Edits to a nanobody designed against a Dysgonomonas DUF1858 protein

The target is a DUF1858 domain-containing protein from Dysgonomonas, possibly represented here by a single domain.

Target sequence: MDTQLDINLQTKVAEMLDHYPQLEEVLLELSPSFAKLKNPILRKTIARVATLKQISEIARLNPGELISSLRKKANLCPANTNTEESHKFLPQPEWVNEEIVIETFDVCPILNEGKSPMKQIIEKSQSLKAEQILKIVTPFVPVPIIDILKAKEYKYWSKSNNNLIETYIIKE

Starting nanobody, numbered sequentially along the chain: QVQLVESGGGLVQPGGRLRLSCAASGFTFSKAFMQWYRQSPGTERELVAAINNDGLNTDYGDSVKGRFTISRDNAKTTVYLEMNSLKPEDTATYYCSAFVDWDIYWGRGTQVTVSS

Predicted starting complex, target first:
């Protein structure tokens, strides 16, 4: 079962580094003072009770920039920093069935590269056969993509899960 | 000058309880992460409990989890260790420790002896 740890200001440093060991280099690039976490005593004690907010204060870093850099390296979706859109998610329709999801497409790496996932989502949707579902994962409700899918007569349904939006797509 | 002064140690029977205190001075206590360590002769110093600067996050060594509780009172610049269900294995010198501004400071320690 896949487990994905969210990275936010309340995330504990040791928990993050245990889950994403590659992030230690990001910390060192952001501040040389993080080299002190190589000390086993600090790593096994302080890092287990310190949140990213608290360690950013100790290292005198901008908390938002810290979170953004860590999320990017972890291939997580960009943090939502804009005014949150209010969306009401409809009840799950009968056609939504995890057993017929043929692909889960996480667009966050593409967004982290500054690219648009639009072309890939359209191509994957067009390759769906009857009773196959494409699931896409986005950091916000993907209104432009939904508009295109509606115009092409696809059915869709979205829900919120772990601070992300999951959109299920099936051919009419 | 940083000072950490432990108190509350002593001799207690198995199953007993003790409360350790550590009075701190010489630094901004509300910025410090506080810990308790312990050490028996011939062994390495081991973490007992840790608490972050606002008291909201704690962690415990496996052998004491569920029996010991760390807490702090920032107004009194004091950290506490409540020790319940004490065992002979808990016999050690207990040290208060402070982490502030990337430095670690240690107290002189207080002896806890659990003996039937």
């Amino acid at each position: 079962m896949d487990t994905q740890l969210d990275i936010n200001l309340q995330t504990k440093v040791a928990e993050m580094l245990d889950h994403y060991p590659q992030l230690e280099e990001v910390l060192l690039e952001l501040s040389p003072s993080f080299a002190k976490l190589k000390n086993p005593i600090l790593r096994k004690t302080i890092a287990r009770v310190a949140t990213l907010k608290q360690i950013s204060e100790i290292a005198r870093l901008n908390p938002g920039e810290l979170i953004s850099s860590l999320r990017k390296k972890a291939n997580l979706c960009p943090a939502n920093t804009n005014t949150e859109e209010s969306h009401k998610f409809l009840p799950q329709p009968e056609w939504v069935n995890e057993e017929i999801v043929i692909e889960t497409f996480d667009v966050c790496p593409i967004l982290n590269e500054g690219k648009s996932p639009m072309k890939q989502i359209i191509e994957k949707s067009q390759s769906l056969k009857a009773e196959q579902i494409l699931k896409i994962v986005t950091p916000f409700v993907p209104v432009p993509i939904i508009d295109i899918l509606k115009a092409k007569e696809y059915k869709y349904w979205s829900k919120s899960n772990n601070n992300l939006i999951e959109t299920y797509i099936i051919k009419e | 000058q940083v000072q950490l002064v432990e108190s509350g140690g002593g001799l207690v029977q198995p199953g007993g309880r003790l409360r350790l205190s550590c009075a701190a001075s010489g630094f901004t206590f509300s910025k410090a992460f506080m810990q308790w360590y312990r050490q028996s002769p011939g062994t390495e110093r081991e973490l007992v409990a840790a608490i972050n600067n606002d008291g909201l996050n704690t962690d415990y060594g496996d052998s004491v989890k569920g029996r010991f509780t760390i807490s702090r009172d920032n107004a009194k610049t004091t950290v506490y260790l409540e020790m319940n269900s004490l065992k002979p294995e808990d016999t050690a010198t207990y040290y208060c420790s402070a982490f502030v501004d990337w430095d670690i400071y240690w107290g002189r320690g207080t002896q806890v002896t659990v003996s039937s």

All structures and outcomes described here are computational predictions, and none has been confirmed by experiment.

1. The first variant carries T58V in CDR2 and is computed to be neutral, so the starting design remains the current lead. Thr58 only grazes the target's Val49, and valine does the same. Exchanging a hydroxyl for a methyl group probably matters little at so marginal a contact.

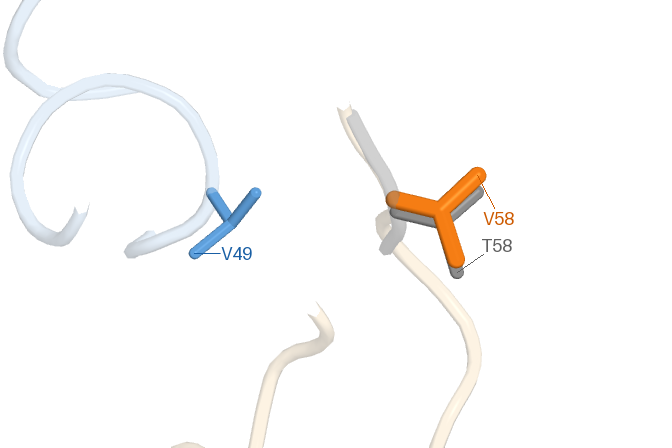
T58V beside the target's Val49, with the old side chain in gray, the new one in orange and target residues in blue. Only one of the repeated predictions is pictured each time, with dashes for its possible hydrogen bonds; only those that persist from model to model count as bonds in the text.

2. The pair D59L/I104T is computed to be favorable and becomes the current lead. In CDR2, Asp59 forms a salt bridge with the target's Arg48; leucine gives this up but still lies against Arg48 and also reaches Thr45. In CDR3, Ile104 rests on the target's Leu42, whereas threonine makes no lasting contact. Nonpolar packing may suit position 59 better than an exposed ion pair, but the two edits cannot be credited separately.

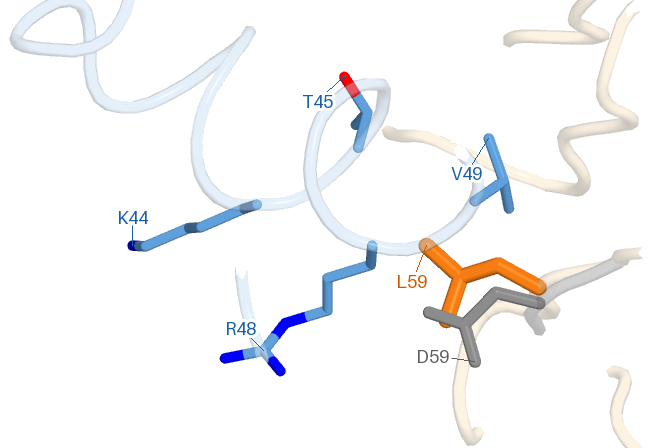
D59L near the target's Lys44, Thr45, Arg48 and Val49.

3. L59D/W102F is computed to be strongly unfavorable and is discarded. Asp59 recovers the salt bridge to the target's Arg48 but loses Thr45. In CDR3, Trp102 covers the target's Ser33, Phe34, Lys36, Leu37, Ile55 and Ile58; phenylalanine lets go of Leu37 and Ile55 and picks up Ala59. New contacts elsewhere, including a salt bridge from the binder's Asp103 to the target's Lys36, do not compensate. The smaller ring may underfill this largely hydrophobic site, although the return to aspartate could also contribute.

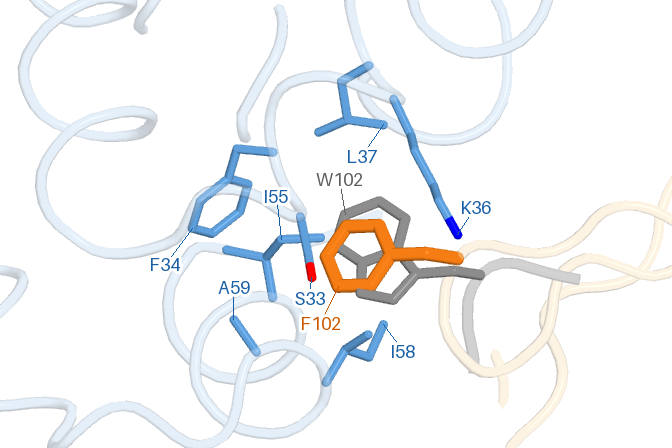
W102F among the target's Ser33, Phe34, Lys36, Leu37, Ile55, Ile58 and Ala59.

4. Combining F33W/D101Y is computed to be highly unfavorable, and neither edit is kept. In the current lead, Phe33 of CDR1 sits against the target's Ile46, Val49, Ala50 and Gln54, while Asp101 of CDR3 just brushes Ile58. The variant cannot be placed reliably on the target, so its contacts are unknown. Both side chains grow, and either might crowd the interface.

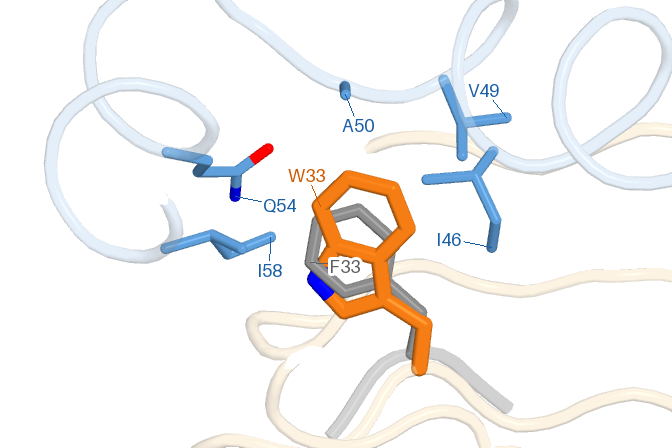
F33W with the target's Ile46, Val49, Ala50, Gln54 and Ile58.

5. G55D, in CDR2, is computed to be unfavorable and is dropped. Neither glycine nor aspartate holds a contact with the target. Nearby, the binder's Asn57 trades its hydrogen bond to the target's Val49 backbone for one to Lys12. Glycine permits backbone angles that other residues adopt less easily, so the cost may lie in loop shape; the contacts alone do not settle it.

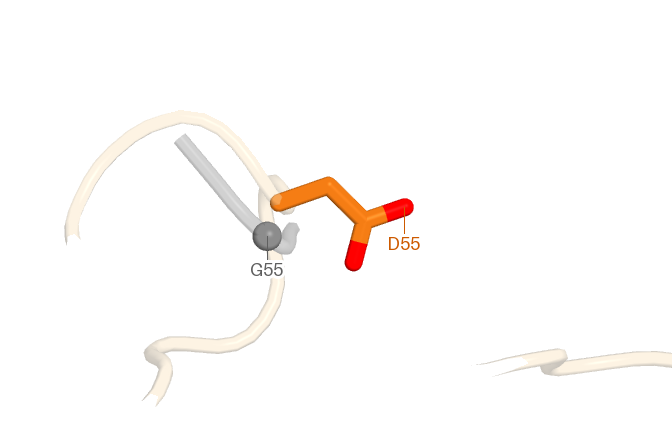
G55D, with no target residue close enough to be drawn.

6. The CDR3 edit F99S is computed to be unfavorable by a wide margin, and Phe99 stays. Its ring lies across Leu42 and Ile46 on a target helix, whereas serine touches only Ile46. The binder's Phe33 and Gln35 gain contacts with the target's Ile58 and Thr45, respectively, yet a small polar side chain probably leaves too much of this hydrophobic surface uncovered.

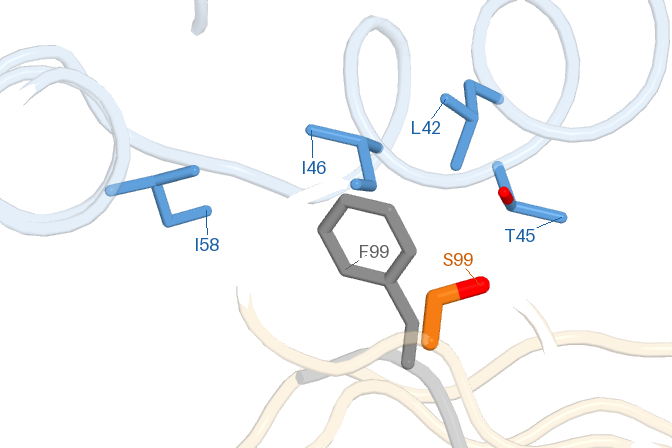
F99S facing the target's Leu42, Thr45, Ile46 and Ile58.

7. N57M, in CDR2, is computed to be unfavorable, leaving the current lead in place. Methionine preserves the packing of Asn57 against the target's Lys12 and Val49 but not its hydrogen bond to the Val49 backbone. This suggests that the site prefers a compact polar group to a longer nonpolar one.

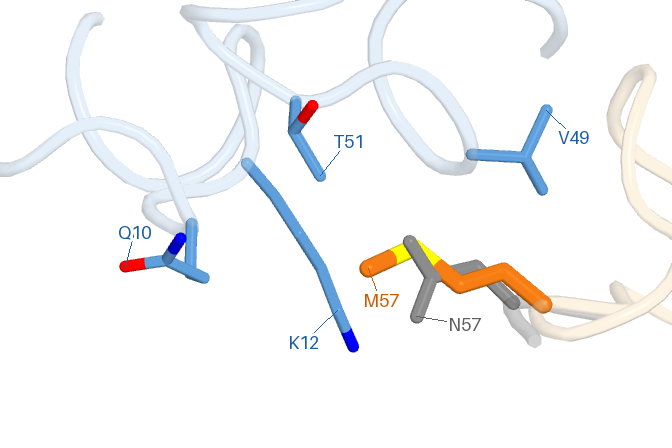
N57M near the target's Gln10, Lys12, Val49 and Thr51.

8. With N52S, also in CDR2, the change is computed to be favorable, and this variant takes over as the current lead. Asn52 packs against the target's Val49 and hydrogen-bonds to its backbone and to Gln54, while serine only skims the two residues. The binder's Asn57 also loses its bond to the Val49 backbone. The contacts therefore do not explain the gain, though a smaller side chain may let the loop settle with less strain.

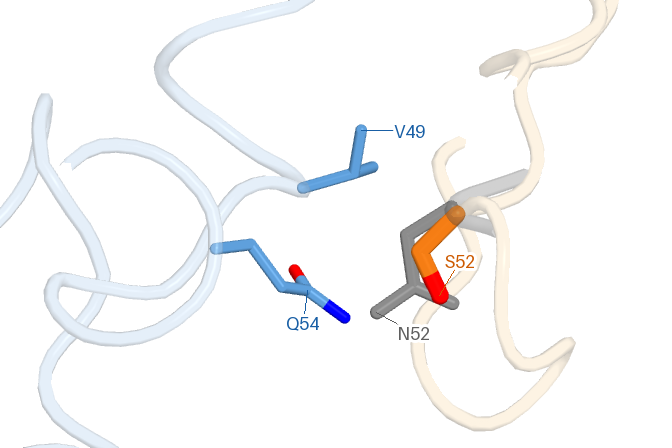
N52S beside the target's Val49 and Gln54.

9. D101E in CDR3 is computed to make no appreciable difference and is not adopted. Aspartate lightly touches the target's Ile58, and the longer glutamate forms a salt bridge with Arg60. An ion pair at the rim may earn little more than it costs in lost hydration and side-chain freedom.

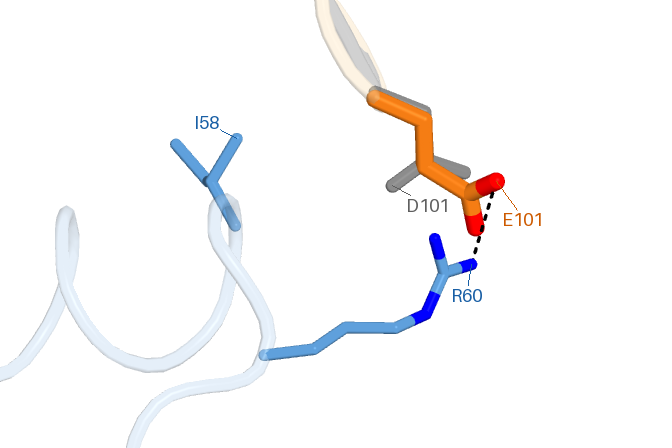
D101E with the target's Ile58 and Arg60.

10. F33P is computed to be strongly unfavorable and is set aside. Proline retains the target's Ile46 but loses the contacts of Phe33 with Val49, Ala50 and Gln54. In CDR2, the binder's Ala50 and Ser52 now pack against the target's Val49, and Asn53 against Gln54, while Asp54 loses its hydrogen bond to Gln54. These adjustments apparently cannot replace the aromatic ring, and proline may also distort the backbone.

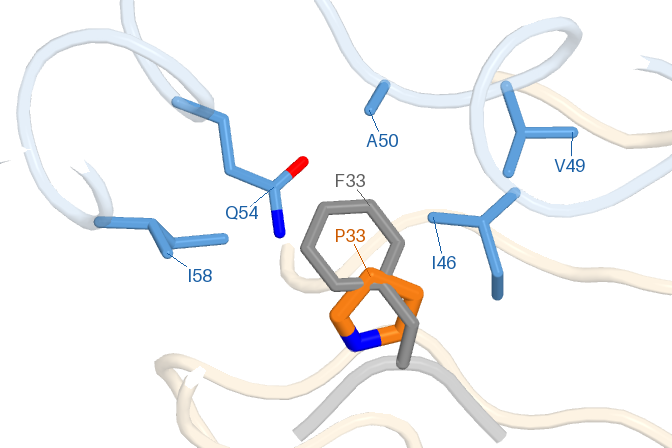
F33P opposite the target's Ile46, Val49, Ala50, Gln54 and Ile58.

11. For L59P/D101Y the effect is computed to be very unfavorable, so the current lead stands. Leu59 rests on the target's Arg48 and Asp101 grazes Ile58, but no dependable binding arrangement is predicted once they are replaced. Proline could disrupt the strand leaving CDR2. However, D101Y also appears in variant 4, which behaves similarly, so tyrosine is a suspect too, without having been tested alone.

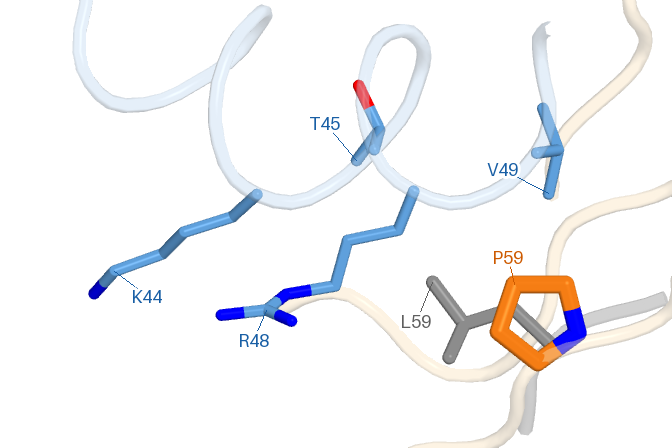
L59P near the target's Lys44, Thr45, Arg48 and Val49.

12. N57W is computed to be highly unfavorable and is not retained. In the current lead, Asn57 hydrogen-bonds to the target's Lys12 and packs against Lys12 and Val49. Tryptophan keeps the packing and extends to Thr51 but loses the bond, while the binder's Trp102 gains one to the target's Ser33. As with methionine, extra bulk seems a poor substitute for a small amide.

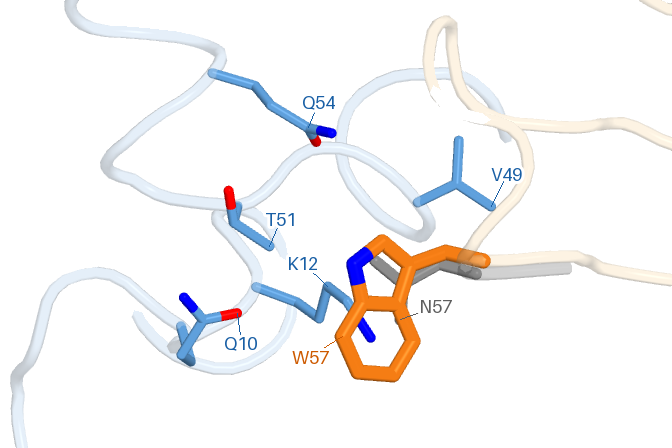
N57W among the target's Gln10, Lys12, Val49, Thr51 and Gln54.

13. The conservative edit F33Y is computed to be unfavorable, and phenylalanine is kept. Tyrosine still meets the target's Ile46, Val49 and Ala50 but exchanges Gln54 for Ile58. The binder's Asn57 regains its bond to the target's Val49 backbone, while Trp102 loses touch with the target's Ile55. The added hydroxyl may fit poorly in this mostly nonpolar site and disturb neighboring packing.

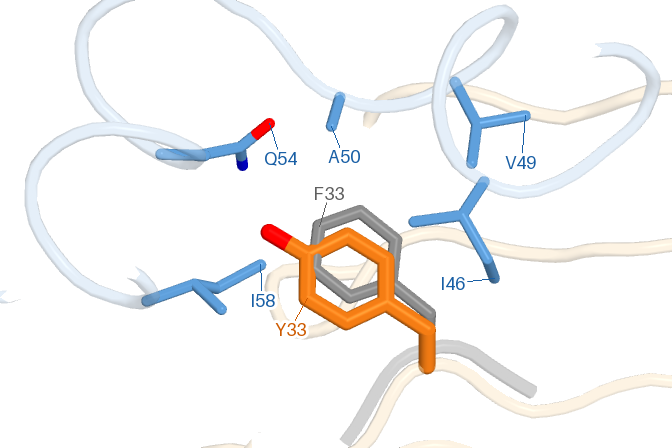
F33Y against the target's Ile46, Val49, Ala50, Gln54 and Ile58.

14. L59F is computed to be unfavorable to a large degree, so Leu59 remains. Both side chains lie against the target's Arg48. Elsewhere, the binder's Phe33 and Ser52 gain packing on the target's Ile58 and Val49, respectively, and Trp102 hydrogen-bonds to the Ile58 backbone. Nothing in these contacts accounts for the decline; the larger, rigid ring may shift how the nanobody sits.

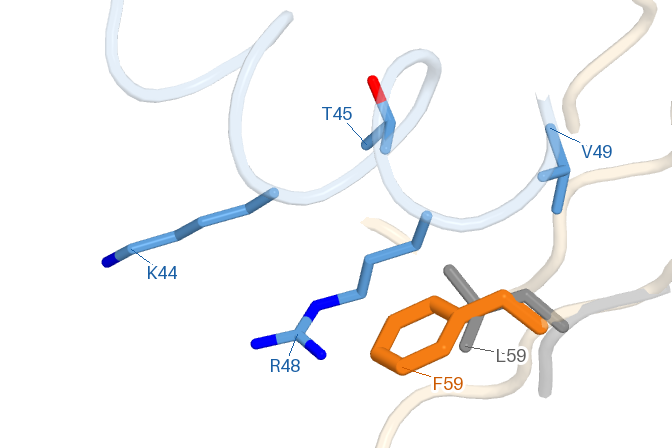
L59F near the target's Lys44, Thr45, Arg48 and Val49.

15. Together, N53L/F99I are computed to be strongly unfavorable, and both are dropped. In CDR2, leucine replaces the hydrogen bond from Asn53 to the target's Gln54 with simple packing. Ile99 touches the target's Leu42 and Ile46, as Phe99 does. The binder's Phe33 moves from the target's Gln54 to Ile58, and its Gln35 packs against and hydrogen-bonds to the target's Thr45. The lost bond, the smaller side chain at position 99, or both could be responsible.

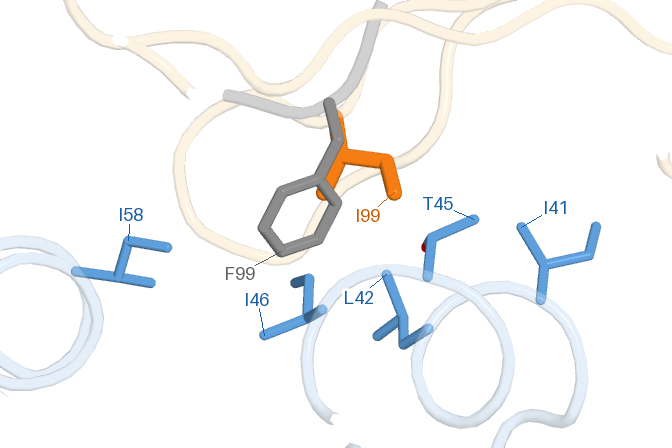
F99I facing the target's Ile41, Leu42, Thr45, Ile46 and Ile58.

16. N57E/L59R is computed to be very unfavorable and does not displace the current lead. Glu57 turns the hydrogen bond with the target's Lys12 into a salt bridge and keeps the packing on Lys12 and Val49. Arg59, like leucine, lies against the target's Arg48 and adds a hydrogen bond to the Lys44 backbone, but it brings two positive charges together. Repulsion is a plausible cause, although a cost from glutamate cannot be excluded.

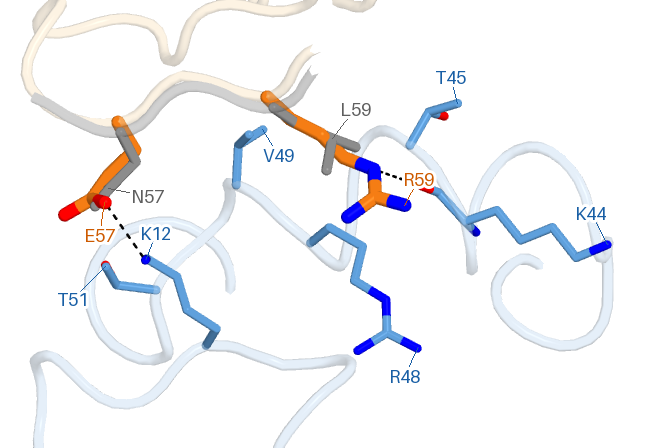
N57E/L59R with the target's Lys12, Lys44, Thr45, Arg48, Val49 and Thr51.

The best design overall is variant 8, which carries N52S/D59L/I104T. It is computed to be much more favorable than the starting nanobody, and its interface is predicted with confidence.

Final sequence: QVQLVESGGGLVQPGGRLRLSCAASGFTFSKAFMQWYRQSPGTERELVAAISNDGLNTLYGDSVKGRFTISRDNAKTTVYLEMNSLKPEDTATYYCSAFVDWDTYWGRGTQVTVSS

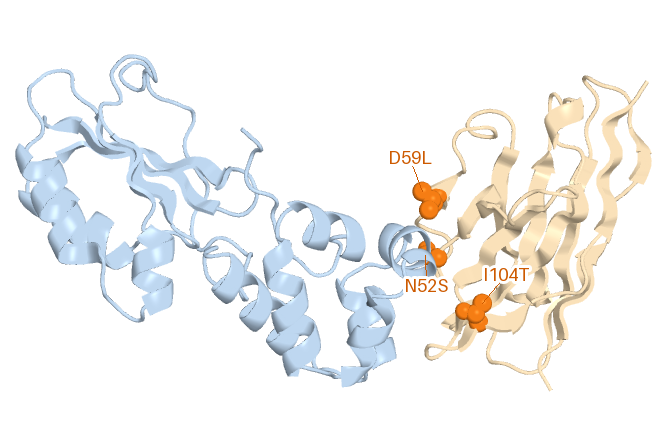
The final complex, with the target in pale blue, the binder in pale orange and side chains that differ from the start as orange spheres.

For this largely helical target surface, the predictions favor an aromatic core in the binder: Phe33 against the target's Ile46, Val49, Ala50 and Gln54, Phe99 over Leu42 and Ile46, and Trp102 across the patch that includes Phe34, Leu37, Ile55 and Ile58. The evidence is most direct for the two phenylalanines, since position 102 changes only alongside another edit.

Around that core, they favor compact polar side chains in CDR2, with Asn57 bonding to the target's Lys12, Asn53 and Asp54 bonding to its Gln54, a small serine at position 52 and glycine at 55. A medium-sized aliphatic residue appears to suit position 59, against the target's Arg48, while the framework's Leu47 covers the target's Thr45. Valine at position 58 and glutamate at 101 are tolerated without benefit.

The predictions argue against replacing the core rings, even with close relatives, against bulk at positions 57 and 59, and more tentatively against tyrosine at 101 or a positive charge beside the target's Arg48. Additional salt bridges and hydrogen bonds do not by themselves signal better predicted binding here; preserving the fit of the hydrophobic core appears to matter more.